Scientist: The target is a helix-turn-helix transcriptional regulator from Sutterella wadsworthensis: MTQTEHQQLKDYEFLRPAEAALYMRIGRTTLWRWAKERKSFPKPIKMGSTVTVFRRSELDAYLKSLEGERLAAS

The starting binder is an antibody Fv: VH: EVQLVESGGGLVQPGGSLRLSCAASGFTISSYYMHWVRQSPGKGLEWVARIHTGYGDTRYADSVKGRFTISADTSKNTAYLQMNSLRAEDTAIYYCSREGSGSVVALAYWGQGTLVTVSS VL: DIQMTQSPILLSASVGDRVTITCRASQDIYNFLAWYQQRTNGSPRLLIYSASKLQSGVPSRFSGSRSGTDFTLTISSLQPEDEADYYCQQSVSSPLTFGAGTKVEIK

Predicted starting complex, target first:
């Protein structure tokens, strides 16, 4: 994902799974695995039977928590 | 049950400052998005700011950026709106509101509002 | 910013009538649309979230629907206590924005 594409996603509050994966710089399979396995990972929001989204501010908070964990480990 | 009670409104001169409080009960404010929304005859309902202390998230309307600060004190379960450099166009009833839980991405609970009047 | 255009501004109807209020978003907001009721001297009250989902405690005569960027609030049989202002609101992006409102009057 280019810097411009990532910056455009910052304007959205809710991201579809493909967009959320791009925003997080991970694969879709990894996105869903983290959502299922990691208690600290943001829970997806279901918008009817066929639409699922992630809240960007929660993704940002999660990414920030990983940065703090990395620094503490070093 | 969920209750929100705003206070701190009143009459203030242009350029003045005021701090609004939103006392919350029935839930822990750090677990939810809290919003301030104002209402005036000229502009109708206008979103002002939001905070989620758990996620460290704050956002402001452009009309109040640099002048207003949203904050919360989790020990008092209270959200605040510090309003500085007040203008006549800030005159409104100010409501605090809480988003719903889970998939309820809407302003599910509202207080009764507190009136702010900015006048010479 | 996403503009929410509400119509009509004023609606006058009789008890028992089916009432329809519309709201159009200036861009795609998916299902992130809420409807609020505000009675005279009252605070806003959430009626519908996610375009079509009824909030707990709201009478079933209220319903919401979506067609693209057009959203509709319907009151299937207007009651005297439904006399109020009604607002739509998008929550897909900051700033959150409201429609200008629809006043519903009883004839």
């Amino acid at each position: 994902m280019t810097q411009t594409e990532h910056q455009q996603l910052k304007d959205y509050e809710f991201l579809r799974p493909a967009e959320a994966a791009l925003y997080m710089r991970i694969g879709r399979t990894t996105l869903w695995r983290w959502a299922k396995e990691r208690k600290s990972f943001p829970k997806p929001i279901k918008m009817g039977s066929t639409v699922t989204v992630f809240r960007r501010s929660e993704l940002d908070a999660y990414l920030k928590s990983l940065e703090g964990e990395r620094l503490a480990a070093s | 049950e969920v209750q929100l009670v705003e206070s701190g409104g009143g009459l203030v001169q242009p350029g003045g400052s005021l701090r609004l409080s939103c006392a919350a009960s029935g839930f822990t404010i750090s677990s939810y998005y809290m919003h301030w929304v104002r209402q005036s005859p000229g502009k109708g309902l206008e979103w002002v700011a939001r905070i989620h202390t758990g996620y460290g998230d704050t956002r402001y309307a452009d009309s109040v950026k640099g002048r207003f600060t949203i904050s919360a004190d989790t020990s008092k379960n209270t959200a605040y709106l510090q309003m500085n450099s007040l203008r006549a166009e800030d005159t409104a009833i100010y409501y605090c509101s809480r988003e719903g839980s889970g998939s309820v991405v809407a302003l599910a609970y509202w207080g009764q509002g507190t009136l702010v009047t900015v006048s010479s | 910013d996403i503009q929410m255009t509400q119509s009509p501004i004023l609606l006058s109807a009789s008890v028992g009538d089916r009432v329809t209020i519309t709201c159009r978003a200036s861009q795609d907001i998916y299902n992130f649309l809420a409807w609020y009721q505000q009675r005279t001297n009252g605070s806003p009250r959430l009626l519908i979230y996610s375009a079509s989902k009824l909030q707990s405690g709201v009478p079933s005569r209220f319903s919401g629907s979506r067609s693209g960027t057009d959203f509709t609030l319907t009151i299937s049989s207007l009651q005297p206590e439904d006399e109020a202002d009604y607002y739509c609101q998008q929550s897909v992006s900051s700033p959150l924005t409201f429609g200008a409102g629809t006043k519903v009057e009883i004839k």

Where do they meet?

Colleague: All structures and binding effects here are computed predictions, with no experimental measurement behind them. The target's site combines a hydrophobic patch of F14, M47 and V53 with a polar area that includes E13, R55, R56, S57 and E58. Heavy-chain loops cover the polar area, and both chains reach the patch. Numbering runs sequentially along each chain, without an antibody numbering scheme.

Scientist: Heavy-chain Y33, in CDR-H1, rests against target R55 and hydrogen-bonds to target S57. What does Y33K do?

Colleague: It is expected to be a far weaker binder, so the parent sequence, our best so far, stays. No reliable pose emerges. Lysine would bring a positive charge near target R55, which suggests repulsion.

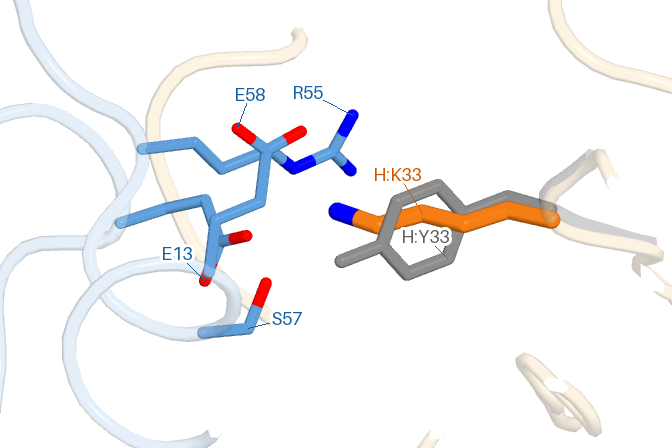
Heavy-chain Y33K laid onto the parent's pose near target E13, R55, S57 and E58, with the old side chain gray, the new one orange and target residues blue. Dashes in these pictures mark polar contacts in a single prediction; the text follows the consensus of the predictions, so the two can differ.

Scientist: Light-chain F32, in CDR-L1, lies against target F14, M47 and V53. How does F32H fare?

Colleague: It comes out behind in the prediction and is dropped. Its placement is uncertain, but a polar imidazole may be a poor partner for those hydrophobic side chains.

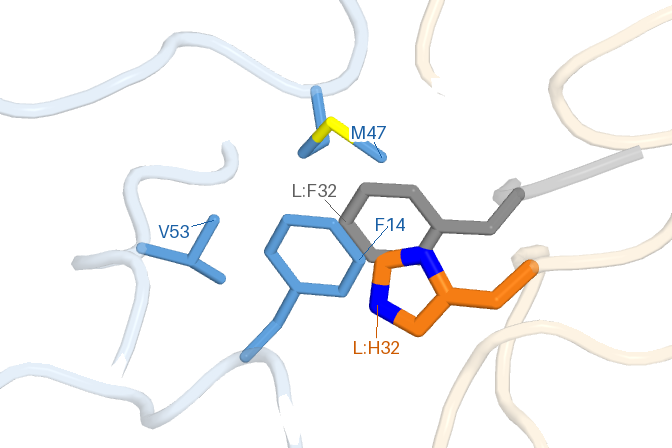
Light-chain F32H beside target F14, M47 and V53.

Scientist: What about heavy-chain Y33A, removing the ring and hydroxyl that meet target R55 and S57?

Colleague: It is about level by the score, so tyrosine stays. Alanine only grazes target R55, while heavy-chain D57 gains a salt bridge to target R56 and approaches the like-charged target E13. The new bridge may offset the lost contacts.

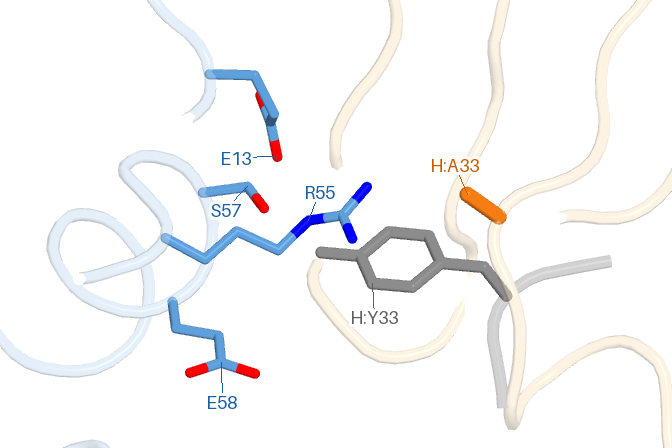
Heavy-chain Y33A with target E13, R55, S57 and E58.

Scientist: And heavy-chain Y33I, at that same spot by target R55 and S57?

Colleague: That design is far less likely to bind, by the model, and is set aside. It has no dependable pose. Since alanine is tolerated, losing the ring cannot be the whole explanation; branched bulk may fit badly in these polar surroundings.

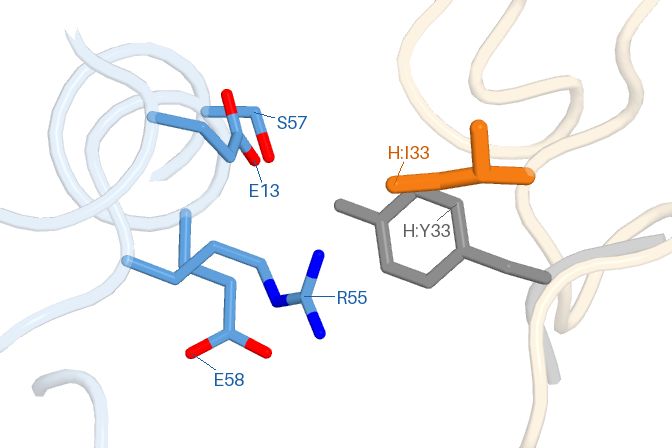
Heavy-chain Y33I near target E13, R55, S57 and E58.

Scientist: Heavy-chain V105, in CDR-H3, sits against target F14. What happens with V105R?

Colleague: The substitution is predicted to diminish binding, and valine remains. The model settles on no clear arrangement, though a long, charged arginine plausibly suits the hydrophobic patch less than a compact valine does.

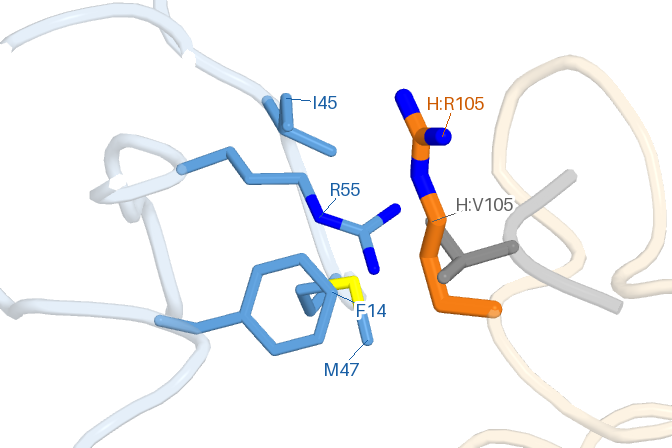
Heavy-chain V105R among target F14, I45, M47 and R55.

Scientist: Light-chain P95, in CDR-L3, has no consistent contact with the target. What does P95R give?

Colleague: It comes out ahead in the prediction and becomes the parent sequence. Arginine makes no lasting contact either, so the contacts don't explain the gain. Replacing proline might relax the loop's backbone.

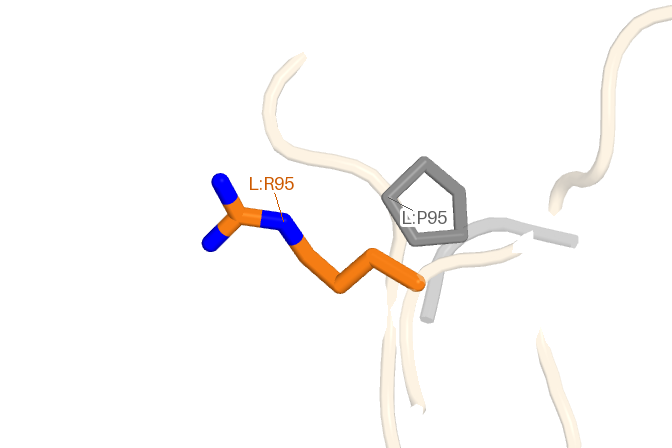
Light-chain P95R, with no target residue close enough to draw.

Scientist: Heavy-chain D57, in CDR-H2, just brushes target S57, and heavy-chain A106, in CDR-H3, has no stable target contact. What if D57S and A106G come together?

Colleague: The pair is predicted to boost binding, and both join the parent sequence. The serine still only brushes target S57, the glycine has no regular partner, and heavy-chain Y55 loses its hydrogen bond to target E58. These contacts don't account for the improvement, and neither substitution can be credited alone.

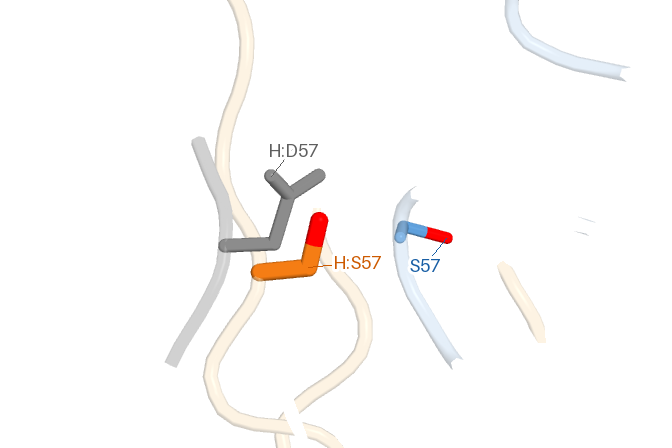
Heavy-chain D57S beside target S57.

Scientist: Light-chain F32 still covers target F14, M47 and V53. How does F32G compare?

Colleague: It is superior by the score and is carried forward. Glycine scarcely reaches target M47, but its neighbors gain contacts. Light-chain Y30 hydrogen-bonds to target E19 and leans on target V53, while light-chain N31 settles against target M47. Removing the side chain probably gives the loop room or flexibility to engage this way, which histidine, still a ring, would not.

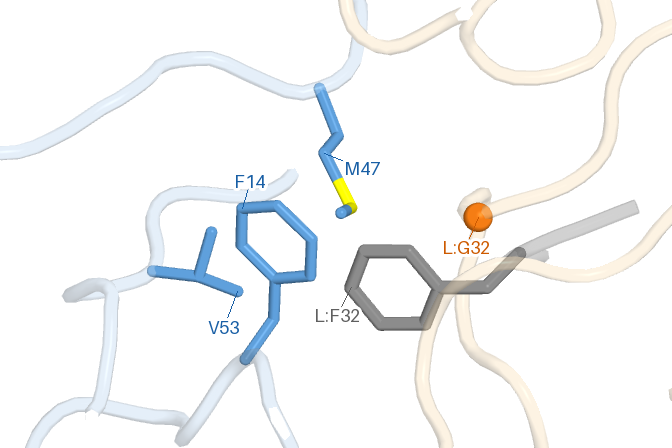
Light-chain F32G with target F14, M47 and V53.

Scientist: In this parent sequence, heavy-chain Y33 lies along target R55 and hydrogen-bonds to both it and target S57. What about Y33L?

Colleague: It comes out far behind in the prediction and is not kept. Leucine contacts target E13 and S57 but loses those hydrogen bonds. The backbones of heavy-chain G100 and G102 now bond to target R55, while heavy-chain E99 nears the like-charged target E13. Heavy-chain Y55 also loses its packing against target E58, and light-chain Q27 its hydrogen bond to target Y12. As with isoleucine, branched bulk seems to disturb the fit.

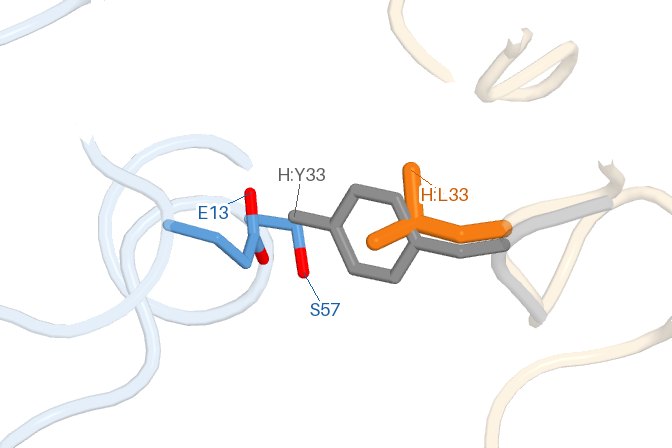
Heavy-chain Y33L near target E13 and S57, with the old binder laid onto the new pose.

Scientist: Heavy-chain S103, in CDR-H3, lightly touches target I45 and K46. What comes of S103G?

Colleague: Predicted binding is essentially unchanged, so serine stays. Glycine keeps a faint contact with target I45, suggesting that the serine side chain contributes little.

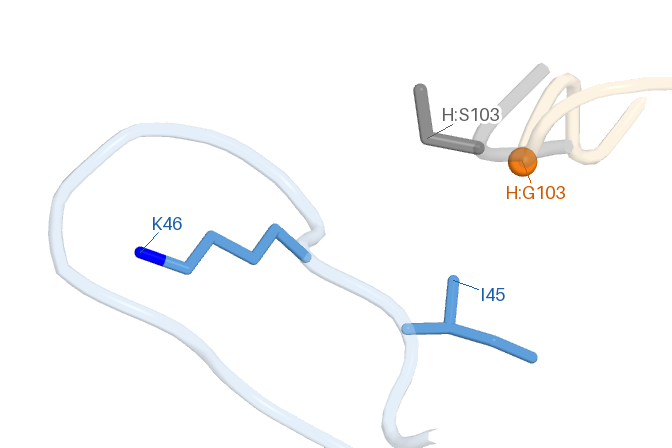
Heavy-chain S103G beside target I45 and K46.

Scientist: Heavy-chain E99, also in CDR-H3, forms a salt bridge with target R55. What does E99R do?

Colleague: It is expected to be a much weaker binder, and glutamate is retained. No trustworthy pose is available, but reversing the charge presumably turns attraction to target R55 into repulsion.

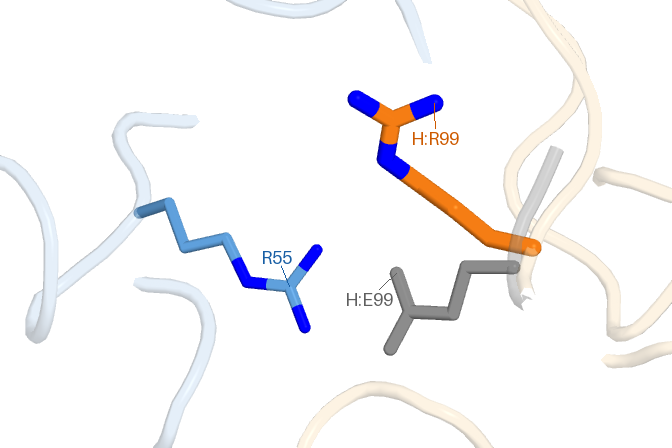
Heavy-chain E99R laid onto the parent's pose beside target R55.

Scientist: Heavy-chain G56, in CDR-H2, skims target K64. How about G56W?

Colleague: The design is about as likely to bind, by the model, and is not adopted. Even tryptophan only skims target K64, so the position probably has spare room but little surface to grip.

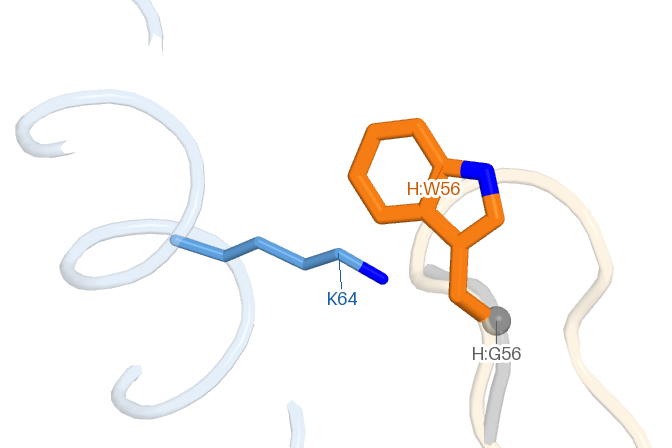
Heavy-chain G56W near target K64.

Scientist: Light-chain Y30, in CDR-L1, rests on target R16 and V53 and hydrogen-bonds to target E19. What follows from Y30W?

Colleague: It comes out roughly even in the prediction, leaving the parent sequence in place. Tryptophan loses the hydrogen bond, keeps the packing and also reaches target F14 and V51. Broader hydrophobic contact may compensate for the missing polar one.

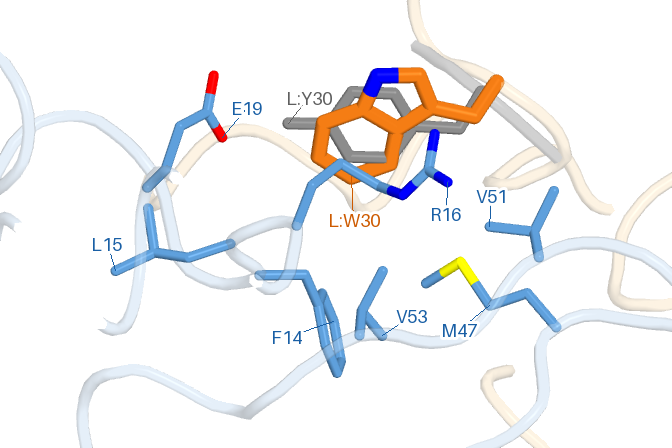
Light-chain Y30W among target F14, R16, E19, V51 and V53.

Scientist: Returning to heavy-chain E99 and its salt bridge with target R55, what does E99V give?

Colleague: It is far inferior by the score and is discarded. Valine makes only glancing contact with target E13 and R55, and light-chain Y30 comes off target V53. With a neutral replacement faring badly as well as a positive one, the salt bridge itself appears important.

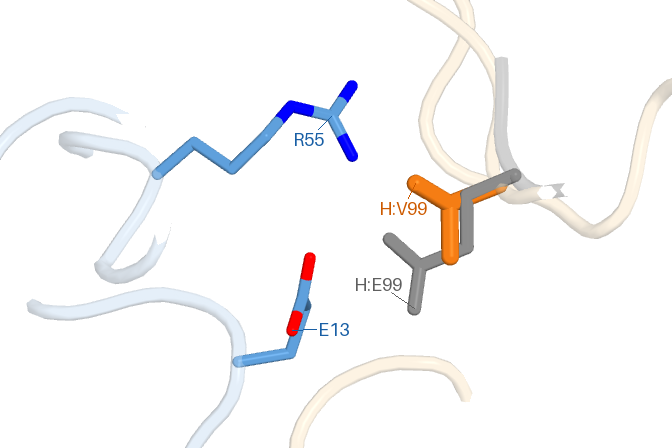
Heavy-chain E99V near target E13 and R55, with the old binder laid onto the new pose.

Scientist: Heavy-chain R50, in CDR-H2, forms a salt bridge with target E13 while sitting near the positive target R55. What about R50K?

Colleague: It is expected to bind about equally well, so arginine stays. Lysine preserves both the bridge and the nearby like charge. Heavy-chain Y33 gains a hydrogen bond to target E13, and heavy-chain Y55 touches target S57 and bonds to target E58, without a clear net benefit. Either positive side chain seems to serve.

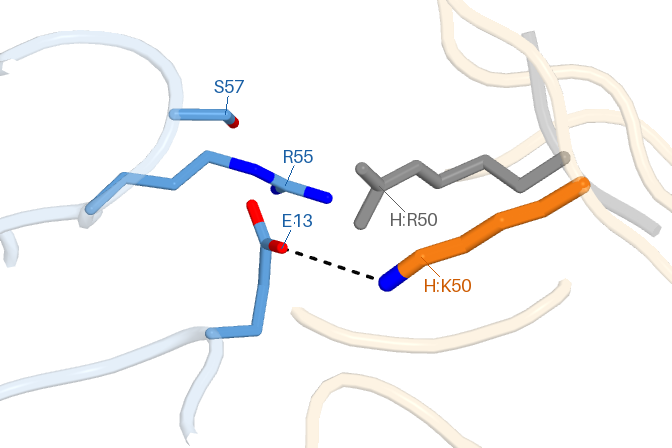
Heavy-chain R50K with target E13, R55 and S57.

Scientist: Light-chain Y30F keeps the ring that meets target R16 and V53 but removes the hydroxyl facing target E19. How does it compare?

Colleague: It is comparable by the score, and tyrosine remains. Phenylalanine lacks the hydrogen bond but lies against target F14, R16, M47, V51 and V53. As with tryptophan, wider packing appears to make up the difference.

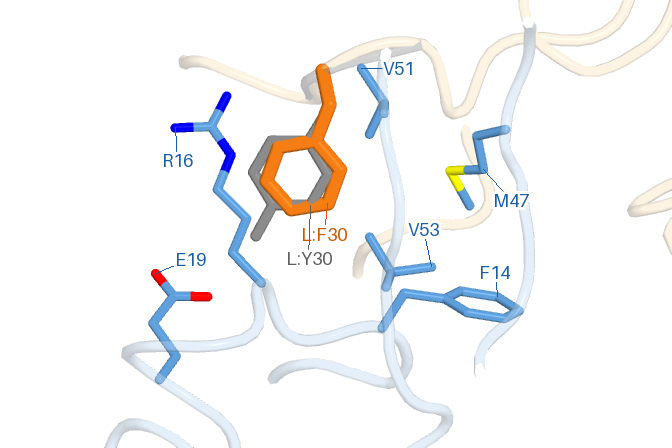
Light-chain Y30F among target F14, R16, E19, M47, V51 and V53.

Scientist: Which design is best overall?

Colleague: The one carrying heavy-chain D57S and A106G with light-chain F32G and P95R. It is expected to be a far stronger binder than the starting design, and its interface is confidently modelled. Its sequence is: VH: EVQLVESGGGLVQPGGSLRLSCAASGFTISSYYMHWVRQSPGKGLEWVARIHTGYGSTRYADSVKGRFTISADTSKNTAYLQMNSLRAEDTAIYYCSREGSGSVVGLAYWGQGTLVTVSS VL: DIQMTQSPILLSASVGDRVTITCRASQDIYNGLAWYQQRTNGSPRLLIYSASKLQSGVPSRFSGSRSGTDFTLTISSLQPEDEADYYCQQSVSSRLTFGAGTKVEIK

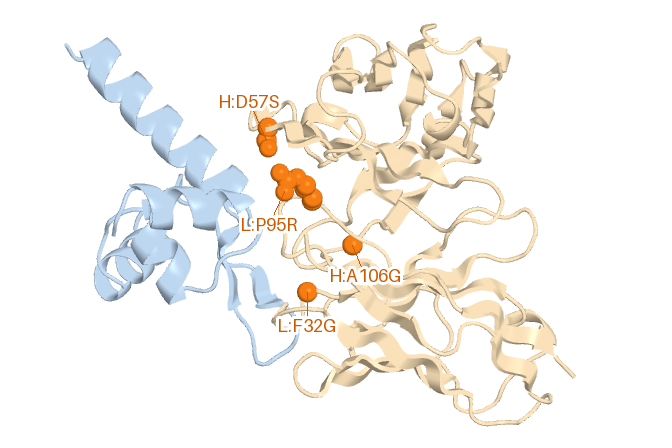
The whole final complex, with the target pale blue, the binder pale orange and side chains that differ from the start as orange spheres.

Scientist: So what does this target want from a binder?

Colleague: In the polar area, the predictions favor complementary charges: glutamate at heavy-chain 99 for target R55, and arginine or lysine at heavy-chain 50 for target E13. Tyrosine at heavy-chain 33 supplies packing and hydrogen bonds, although alanine was tolerated in the starting design.

On the hydrophobic patch, they favor valine over arginine at heavy-chain 105, and glycine at light-chain 32, which apparently lets light-chain Y30 and N31 engage. Tyrosine, phenylalanine and tryptophan all serve at light-chain 30. Light-chain V92, S93 and S94 add hydrogen bonds to the target's backbone at K10, D11, E13 and F14, though no substitution tests them. Light-chain P95R and the heavy-chain pair D57S and A106G are favored too, for reasons the contacts leave open.

The predictions argue against lysine, isoleucine or leucine at heavy-chain 33, histidine at light-chain 32, and giving up the salt bridge to target R55.